Side-chain swaps in a minibinder against a YbaK domain protein

The target is a YbaK/aminoacyl-tRNA synthetase-associated domain-containing protein from Chloroflexota.

Target sequence: MHPHDPSLDLPPAALALERFGISYRLFRHPGPVNSLEQAARERGQRPEQVVRSILFRFGGGRFAMVLVAGSAQVDWKKLRHHLGQSRCTMATPEEVLAVTSYPIGAVSPLGVPASLPIYIDEAVLAEQEVSIGSGVRGVAVILQSADLLRALPGAEVGVFRQFASLM

Starting binder sequence: SEEDALKALKEEIIYQIEVKGGTAEEATEMFKFILDLFENGSFDEKSQEIIEQMLNYLEDFLLFNF

All structures and binding effects described here are predicted by computation, and none has been measured.

1. The predicted affinity conferred by E45W trails that of the parent sequence, the best design so far and at this point the starting binder. Glu45, in the binder's third helix, forms a salt bridge with target Lys77. Tryptophan cannot supply that charge, which may explain the decline, but the variant has no reliable bound structure to show what the ring does instead.

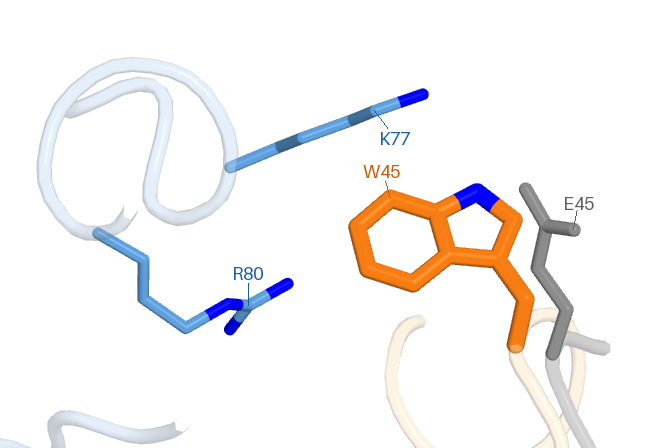
E45W near target Lys77 and Arg80, with the old side chain in gray, the new one in orange and target residues in blue. Each close-up shows one of several predicted models, with close polar atoms joined by dashes; the text counts only contacts that most of the models share.

2. The model suggests that E52L leaves affinity for the target far lower than before. Binder Glu52 lies against target Trp76, and with leucine there the binder cannot be placed with confidence. Although leucine might seem a natural partner for an indole ring, this position appears to need more than nonpolar contact.

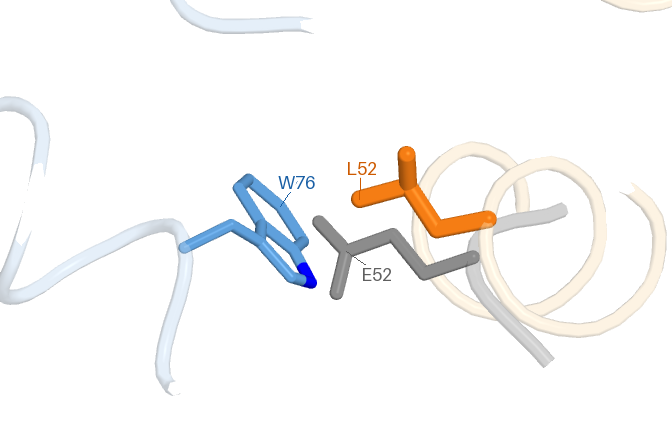
E52L beside target Trp76.

3. Adding N56P to the binder is predicted to make binding much weaker. Asn56 rests against target Gln73 from the middle of the binder's third helix. Proline lacks the backbone amide hydrogen that a helix needs, so distortion is a likely reason that no dependable binding geometry emerges.

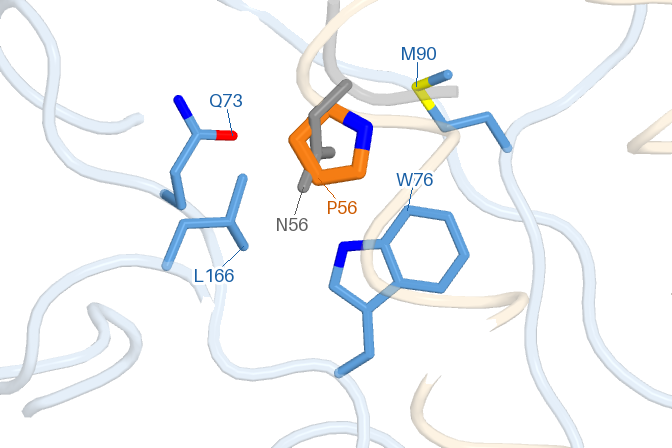
N56P with target Gln73, Trp76 and Met90.

4. Versus the parent sequence, E59R+D60P is computed to bind far worse. Binder Glu59 and Asp60 both pair with target Arg52. The first also touches target Ile54 and Met90, and the second hydrogen-bonds to target Gln73. The variant's placement is uncertain, and either the reversed charge or the helical proline could be responsible.

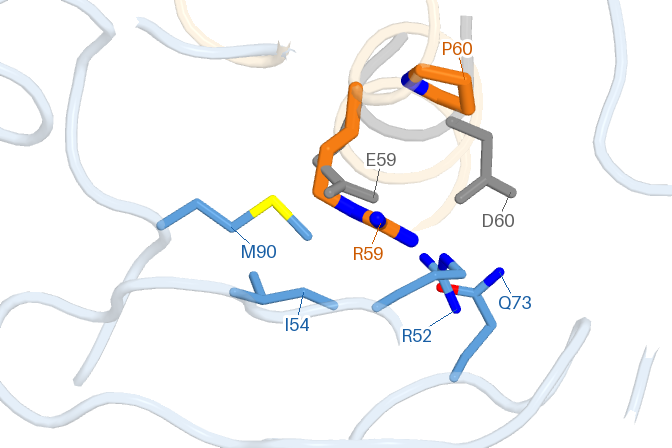
E59R+D60P laid onto the parent's pose, with target Arg52, Ile54, Gln73 and Met90.

5. With F31T+E45Q, the binder is expected to bind less tightly. Phe31, in its second helix, covers target Met90 and Pro93, while its Glu45 pairs with target Lys77. Threonine offers less nonpolar surface and glutamine has no charge. The variant yields no convincing complex, and the two effects cannot be separated.

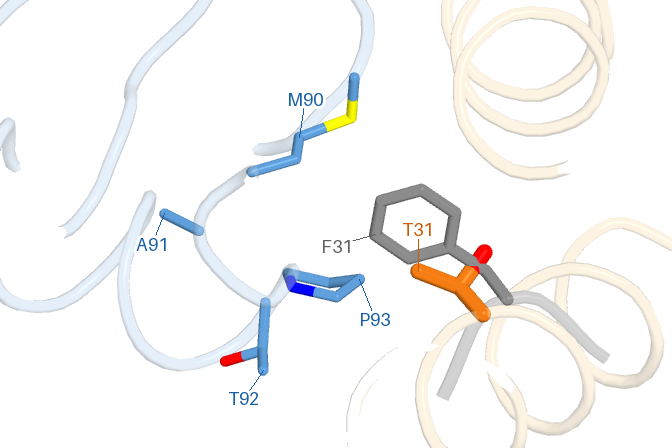
F31T beside target Met90, Ala91, Thr92 and Pro93.

6. The modelled affinity conferred by F38L far exceeds that of the parent sequence, and the swap is carried forward. Phe38, in the binder's second helix, contacts target Trp76 and Thr89 and makes a backbone hydrogen bond to target Arg87. Leucine keeps only the hydrogen bond. Binder Thr28 also leaves target Pro93, and binder Asp60 loses its hydrogen bond to target Gln73. These losses do not explain the gain, though a smaller side chain may relieve crowding.

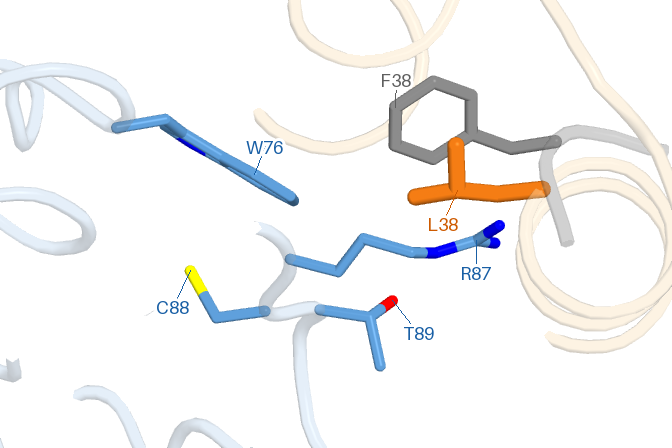
F38L with target Trp76, Arg87, Cys88 and Thr89.

7. The model suggests that N56Q+E59H leaves affinity about where it was, so the parent sequence stays. Binder Gln56 remains against target Gln73 but trades a hydrogen bond to target Trp76 for one to the backbone of target Val74. Binder His59 gives up the salt bridge to target Arg52 and adds target Ile104 to its contacts with Ile54 and Met90. These gains and losses, with other shifts across the interface, may cancel.

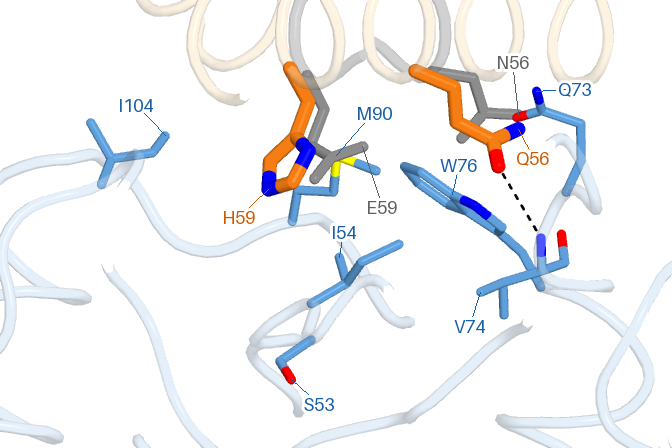
N56Q+E59H among target Ile54, Gln73, Val74, Trp76, Met90 and Ile104.

8. Versus the parent sequence, K32H+L63E is predicted to bind worse. At binder position 32, histidine replaces a salt bridge to target Glu94 with a hydrogen bond and touches target Thr92 instead of Pro93. Binder Glu63 keeps leucine's contact with target Arg52 and adds a salt bridge to it. That new pair seems not to repay the losses, which include contacts of binder Leu35 with target Met90 and binder Phe64 with target Val33.

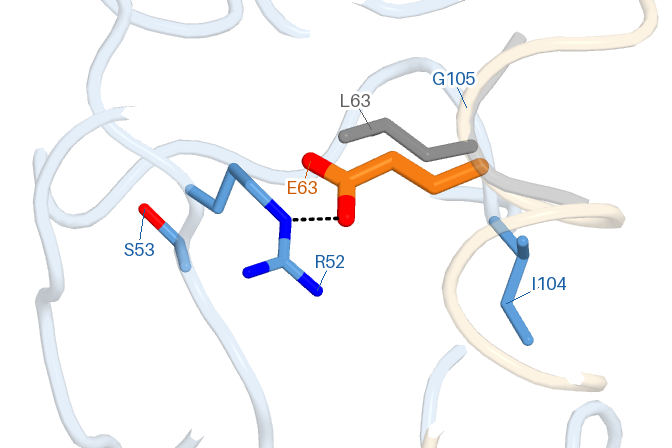
L63E near target Arg52, Ser53, Ile104 and Gly105.

9. With E59F+F64Y, the binder is expected to bind about as tightly as before, and neither swap is kept. Binder Phe59 stays against target Ile54 and Met90 but cannot form the salt bridge to Arg52. At binder position 64, tyrosine retains target Val33, Ser35 and Leu36 while exchanging Ala39 for Asn34. New hydrogen bonds elsewhere, to target Arg87 and Gln73, bring no net advantage.

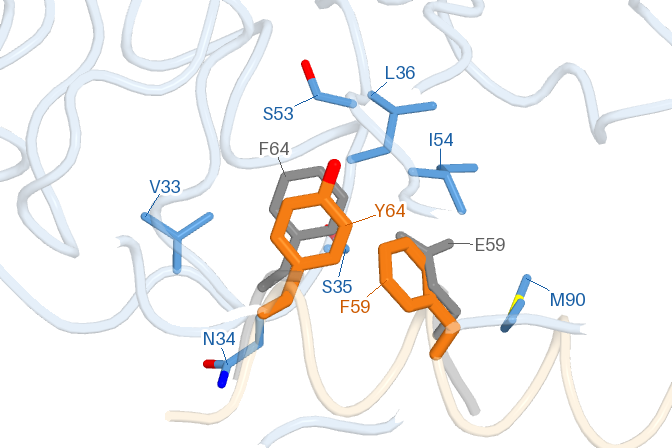
E59F+F64Y with target Val33 through Leu36, Ile54 and Met90.

10. The computed affinity conferred by N56D+F64Y falls below that of the parent sequence. Binder Asp56 preserves asparagine's contact with target Gln73 and hydrogen bond to target Trp76, while binder Tyr64 again trades target Ala39 for Asn34. The backbone of binder Glu39 even gains a hydrogen bond to target Arg87, so the contacts offer no clear cause.

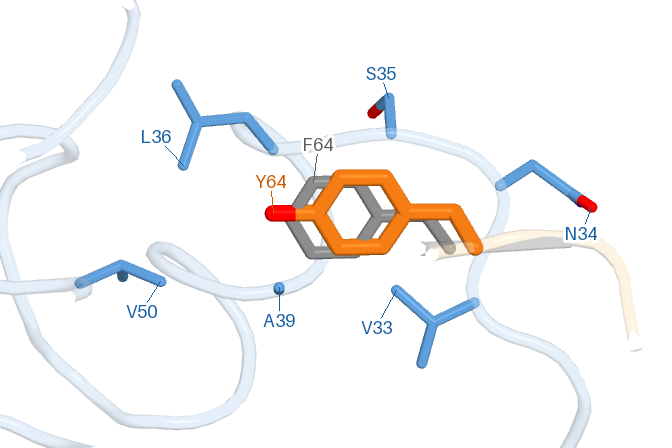
F64Y, from the N56D+F64Y variant, beside target Val33 through Leu36 and Ala39.

11. The model suggests that F64Y alone leaves affinity lower than before. The ring makes the same exchange of target Ala39 for Asn34, and its hydroxyl may be poorly suited to this partly nonpolar patch. This swap could therefore account for the decline in variant 10, and E59F may have offset it in variant 9.

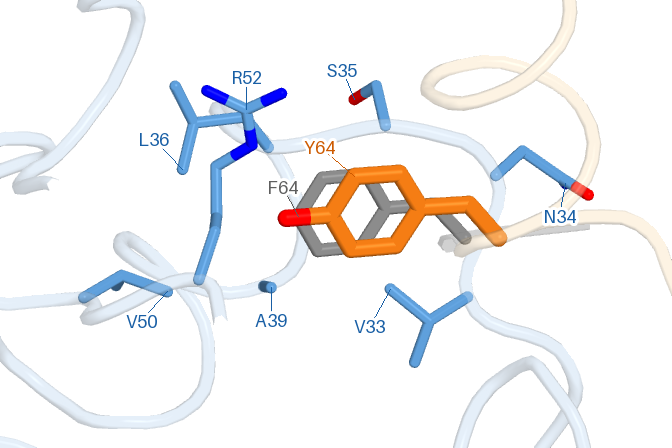
F64Y with target Val33 through Leu36, Ala39, Val50 and Arg52.

12. Adding N65F to the binder should, by prediction, make binding much weaker. Asn65, at the end of the binder's third helix, touches target Asn34, whereas phenylalanine finds no lasting partner. Neighbouring binder Phe66 leaves target Ile104 and forms a backbone hydrogen bond with target Gly138. The bulky ring may rearrange the binder's tail without burying itself against the target.

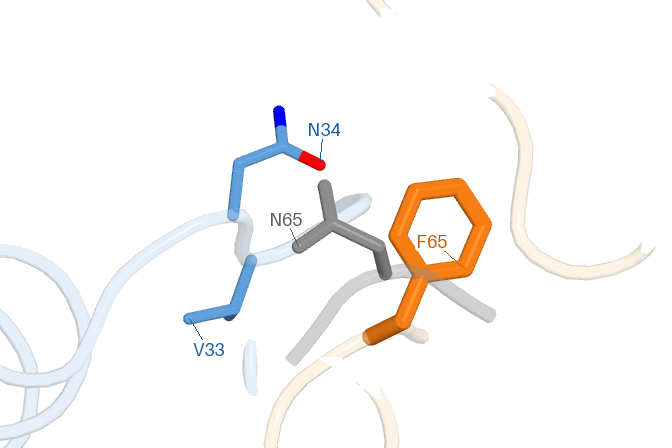
N65F near target Val33 and Asn34.

13. Versus the parent sequence, L35R is predicted to bind better, and it is carried forward with F38L. Leu35, in the binder's second helix, touches target Met90 and Thr92. Arginine lies along target Thr89 and Thr92, hydrogen-bonds to the Met90 backbone and forms a salt bridge with target Glu95, while binder Phe31 extends onto target Ala91 and Thr92. These gains appear to outweigh the nearby positive charge of target Arg57 and the loss of the salt bridge between binder Glu59 and target Arg52.

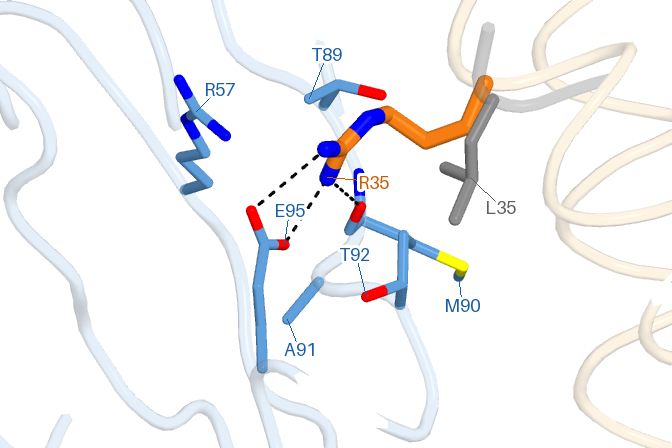
L35R among target Arg57, Thr89, Met90, Thr92 and Glu95.

14. With L55Y+F66S, the binder is expected to bind far less tightly. Its Leu55 sits against target Trp76, and its terminal Phe66 against target Ile104 and Arg137. Tyrosine may crowd the first site, and serine removes a ring from the second. No trustworthy complex is obtained, and this variant alone cannot assign the cost to either swap.

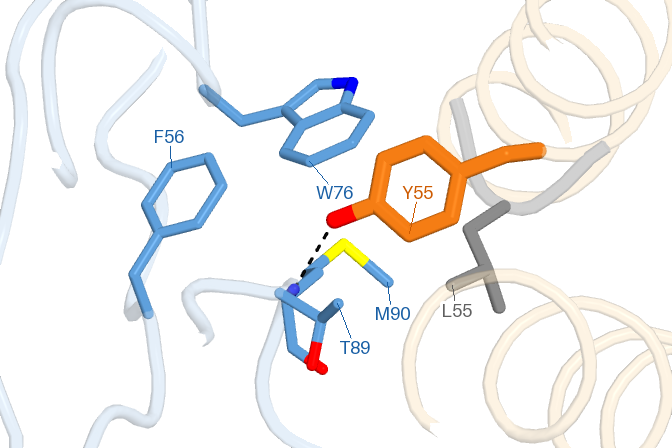
L55Y with target Phe56, Trp76, Thr89 and Met90.

15. The predicted affinity conferred by F31R lags far behind that of the parent sequence. Binder Phe31 now spans target Met90, Ala91, Thr92 and Pro93. Arginine would put a charge on this largely nonpolar stretch, a plausible reason that the variant settles into no well-defined position.

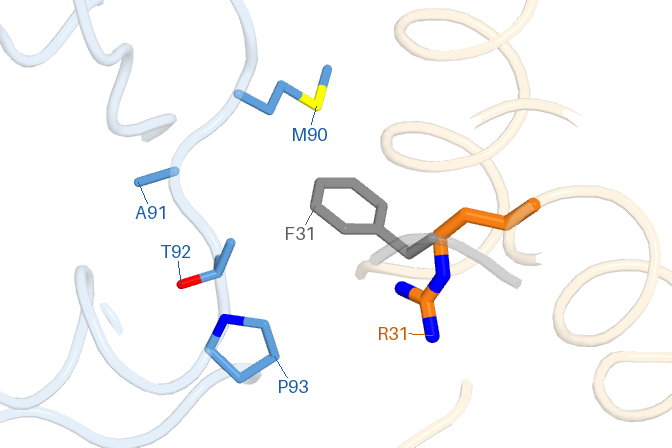
F31R beside target Met90 through Pro93.

16. The model suggests that F31L leaves affinity far lower than before. Of the target stretch from Met90 to Pro93, leucine reaches only Pro93, and new contacts elsewhere with target Lys77 and Gln73 do not compensate. Taken with the threonine and arginine variants, this implies that the position needs the breadth of an aromatic ring as well as nonpolar character.

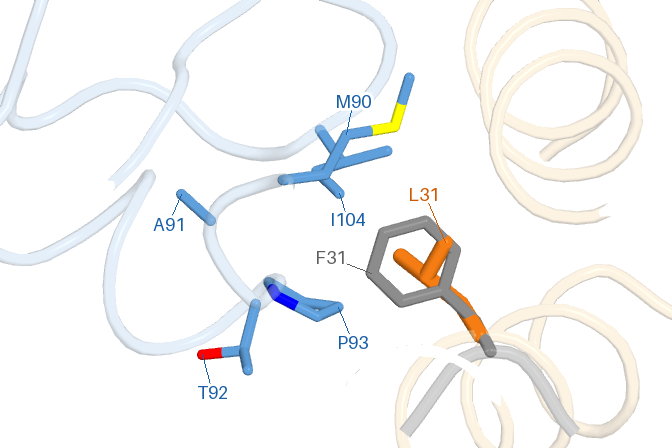
F31L with target Met90 through Pro93 and Ile104.

17. Adding E59H+F66S to the binder is predicted to make binding tighter, and both swaps enter the parent sequence. Binder Glu59, already without its salt bridge, touches only target Met90, whereas histidine also reaches target Ile54. Binder Ser66 merely grazes target Ile104 and Arg137, where phenylalanine rested. A ring may suit position 59 better than an unpaired acid, but neither swap is tested alone. The presence of F66S here also points to L55Y as the likelier liability in variant 14.

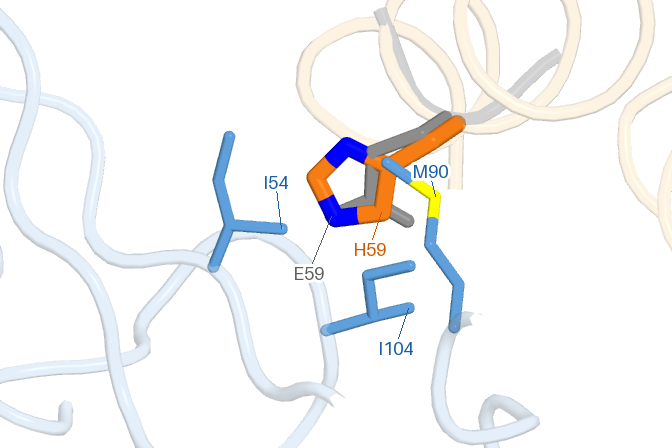
E59H beside target Ile54, Met90 and Ile104.

18. Versus the parent sequence, E39Y+E52V is computed to bind far worse. Binder Tyr39 leans on target Arg87 and keeps its backbone hydrogen bond there, but forfeits the salt bridge to target Arg57. Binder Val52 still touches target Trp76 but cannot pair with Arg80, and binder Leu38 loses its backbone hydrogen bond to target Arg87. Removing acids from this basic surface is the probable cause, consistent with E52L.

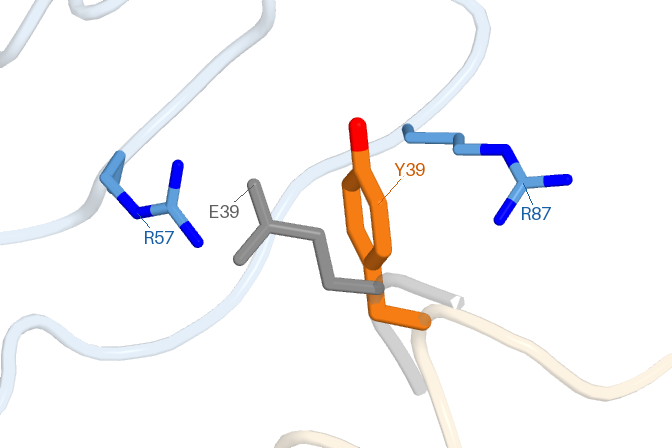
E39Y with target Arg57 and Arg87.

19. With F64E, the binder is expected to bind less tightly. Its Phe64 lies across target Val33, Asn34, Ser35 and Leu36, while glutamate retains only the polar Asn34 and Ser35. As with tyrosine, a more polar side chain seems a poorer match for this patch.

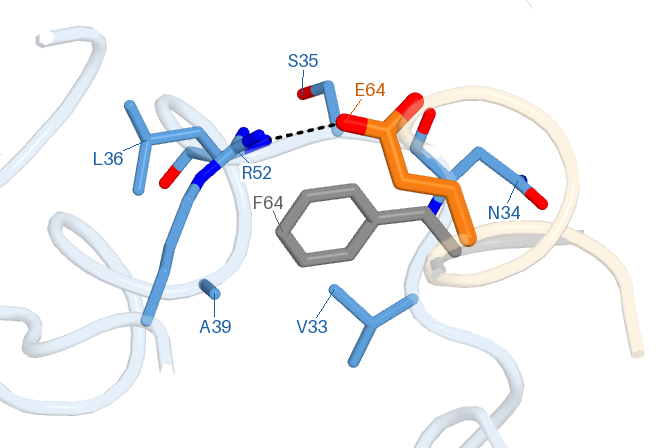
F64E near target Val33 through Leu36, Ala39 and Arg52.

The best design overall is variant 17, which carries L35R+F38L+E59H+F66S. It has a confidently modelled interface and is predicted to bind far better than the starting binder.

Final binder sequence: SEEDALKALKEEIIYQIEVKGGTAEEATEMFKFIRDLLENGSFDEKSQEIIEQMLNYLHDFLLFNS

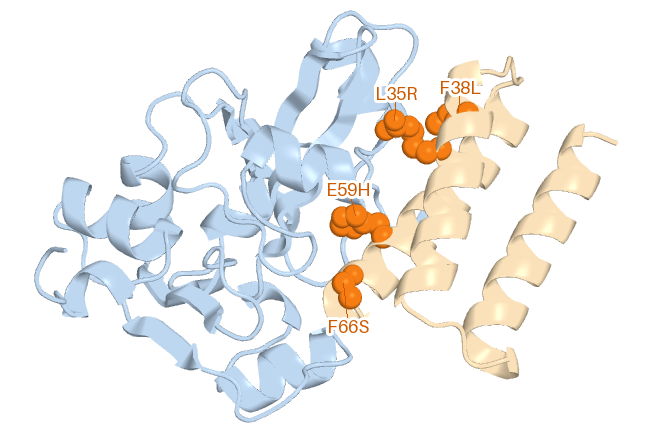
The final complex, with the target in pale blue, the binder in pale orange and side chains that differ from the start as orange spheres.

The predictions favor a binder whose second and third helices combine fitted nonpolar contacts with complementary charges. On the second helix, they favor phenylalanine at 31 over target Met90 through Pro93, arginine at 35 reaching target Glu95 and the Met90 backbone, and leucine over phenylalanine at 38. Binder Lys32 and Glu39, paired with target Glu94 and Arg57 respectively, also appear worth keeping, though each is changed only alongside another swap.

On the third helix, the predictions favor glutamates at 45 and 52, facing target Lys77 and Arg80, phenylalanine at 64 against target Val33 and Leu36, and asparagine over phenylalanine at 65. Paired swaps lend less direct support to leucine at 55 beside target Trp76 and to a ring such as histidine at 59 over target Ile54 and Met90, in whose company serine serves at 66. The changes to avoid are proline within this helix, loss of the acids at 45 and 52, a smaller or charged residue at 31, added polarity at 64 and, probably, extra bulk at 55.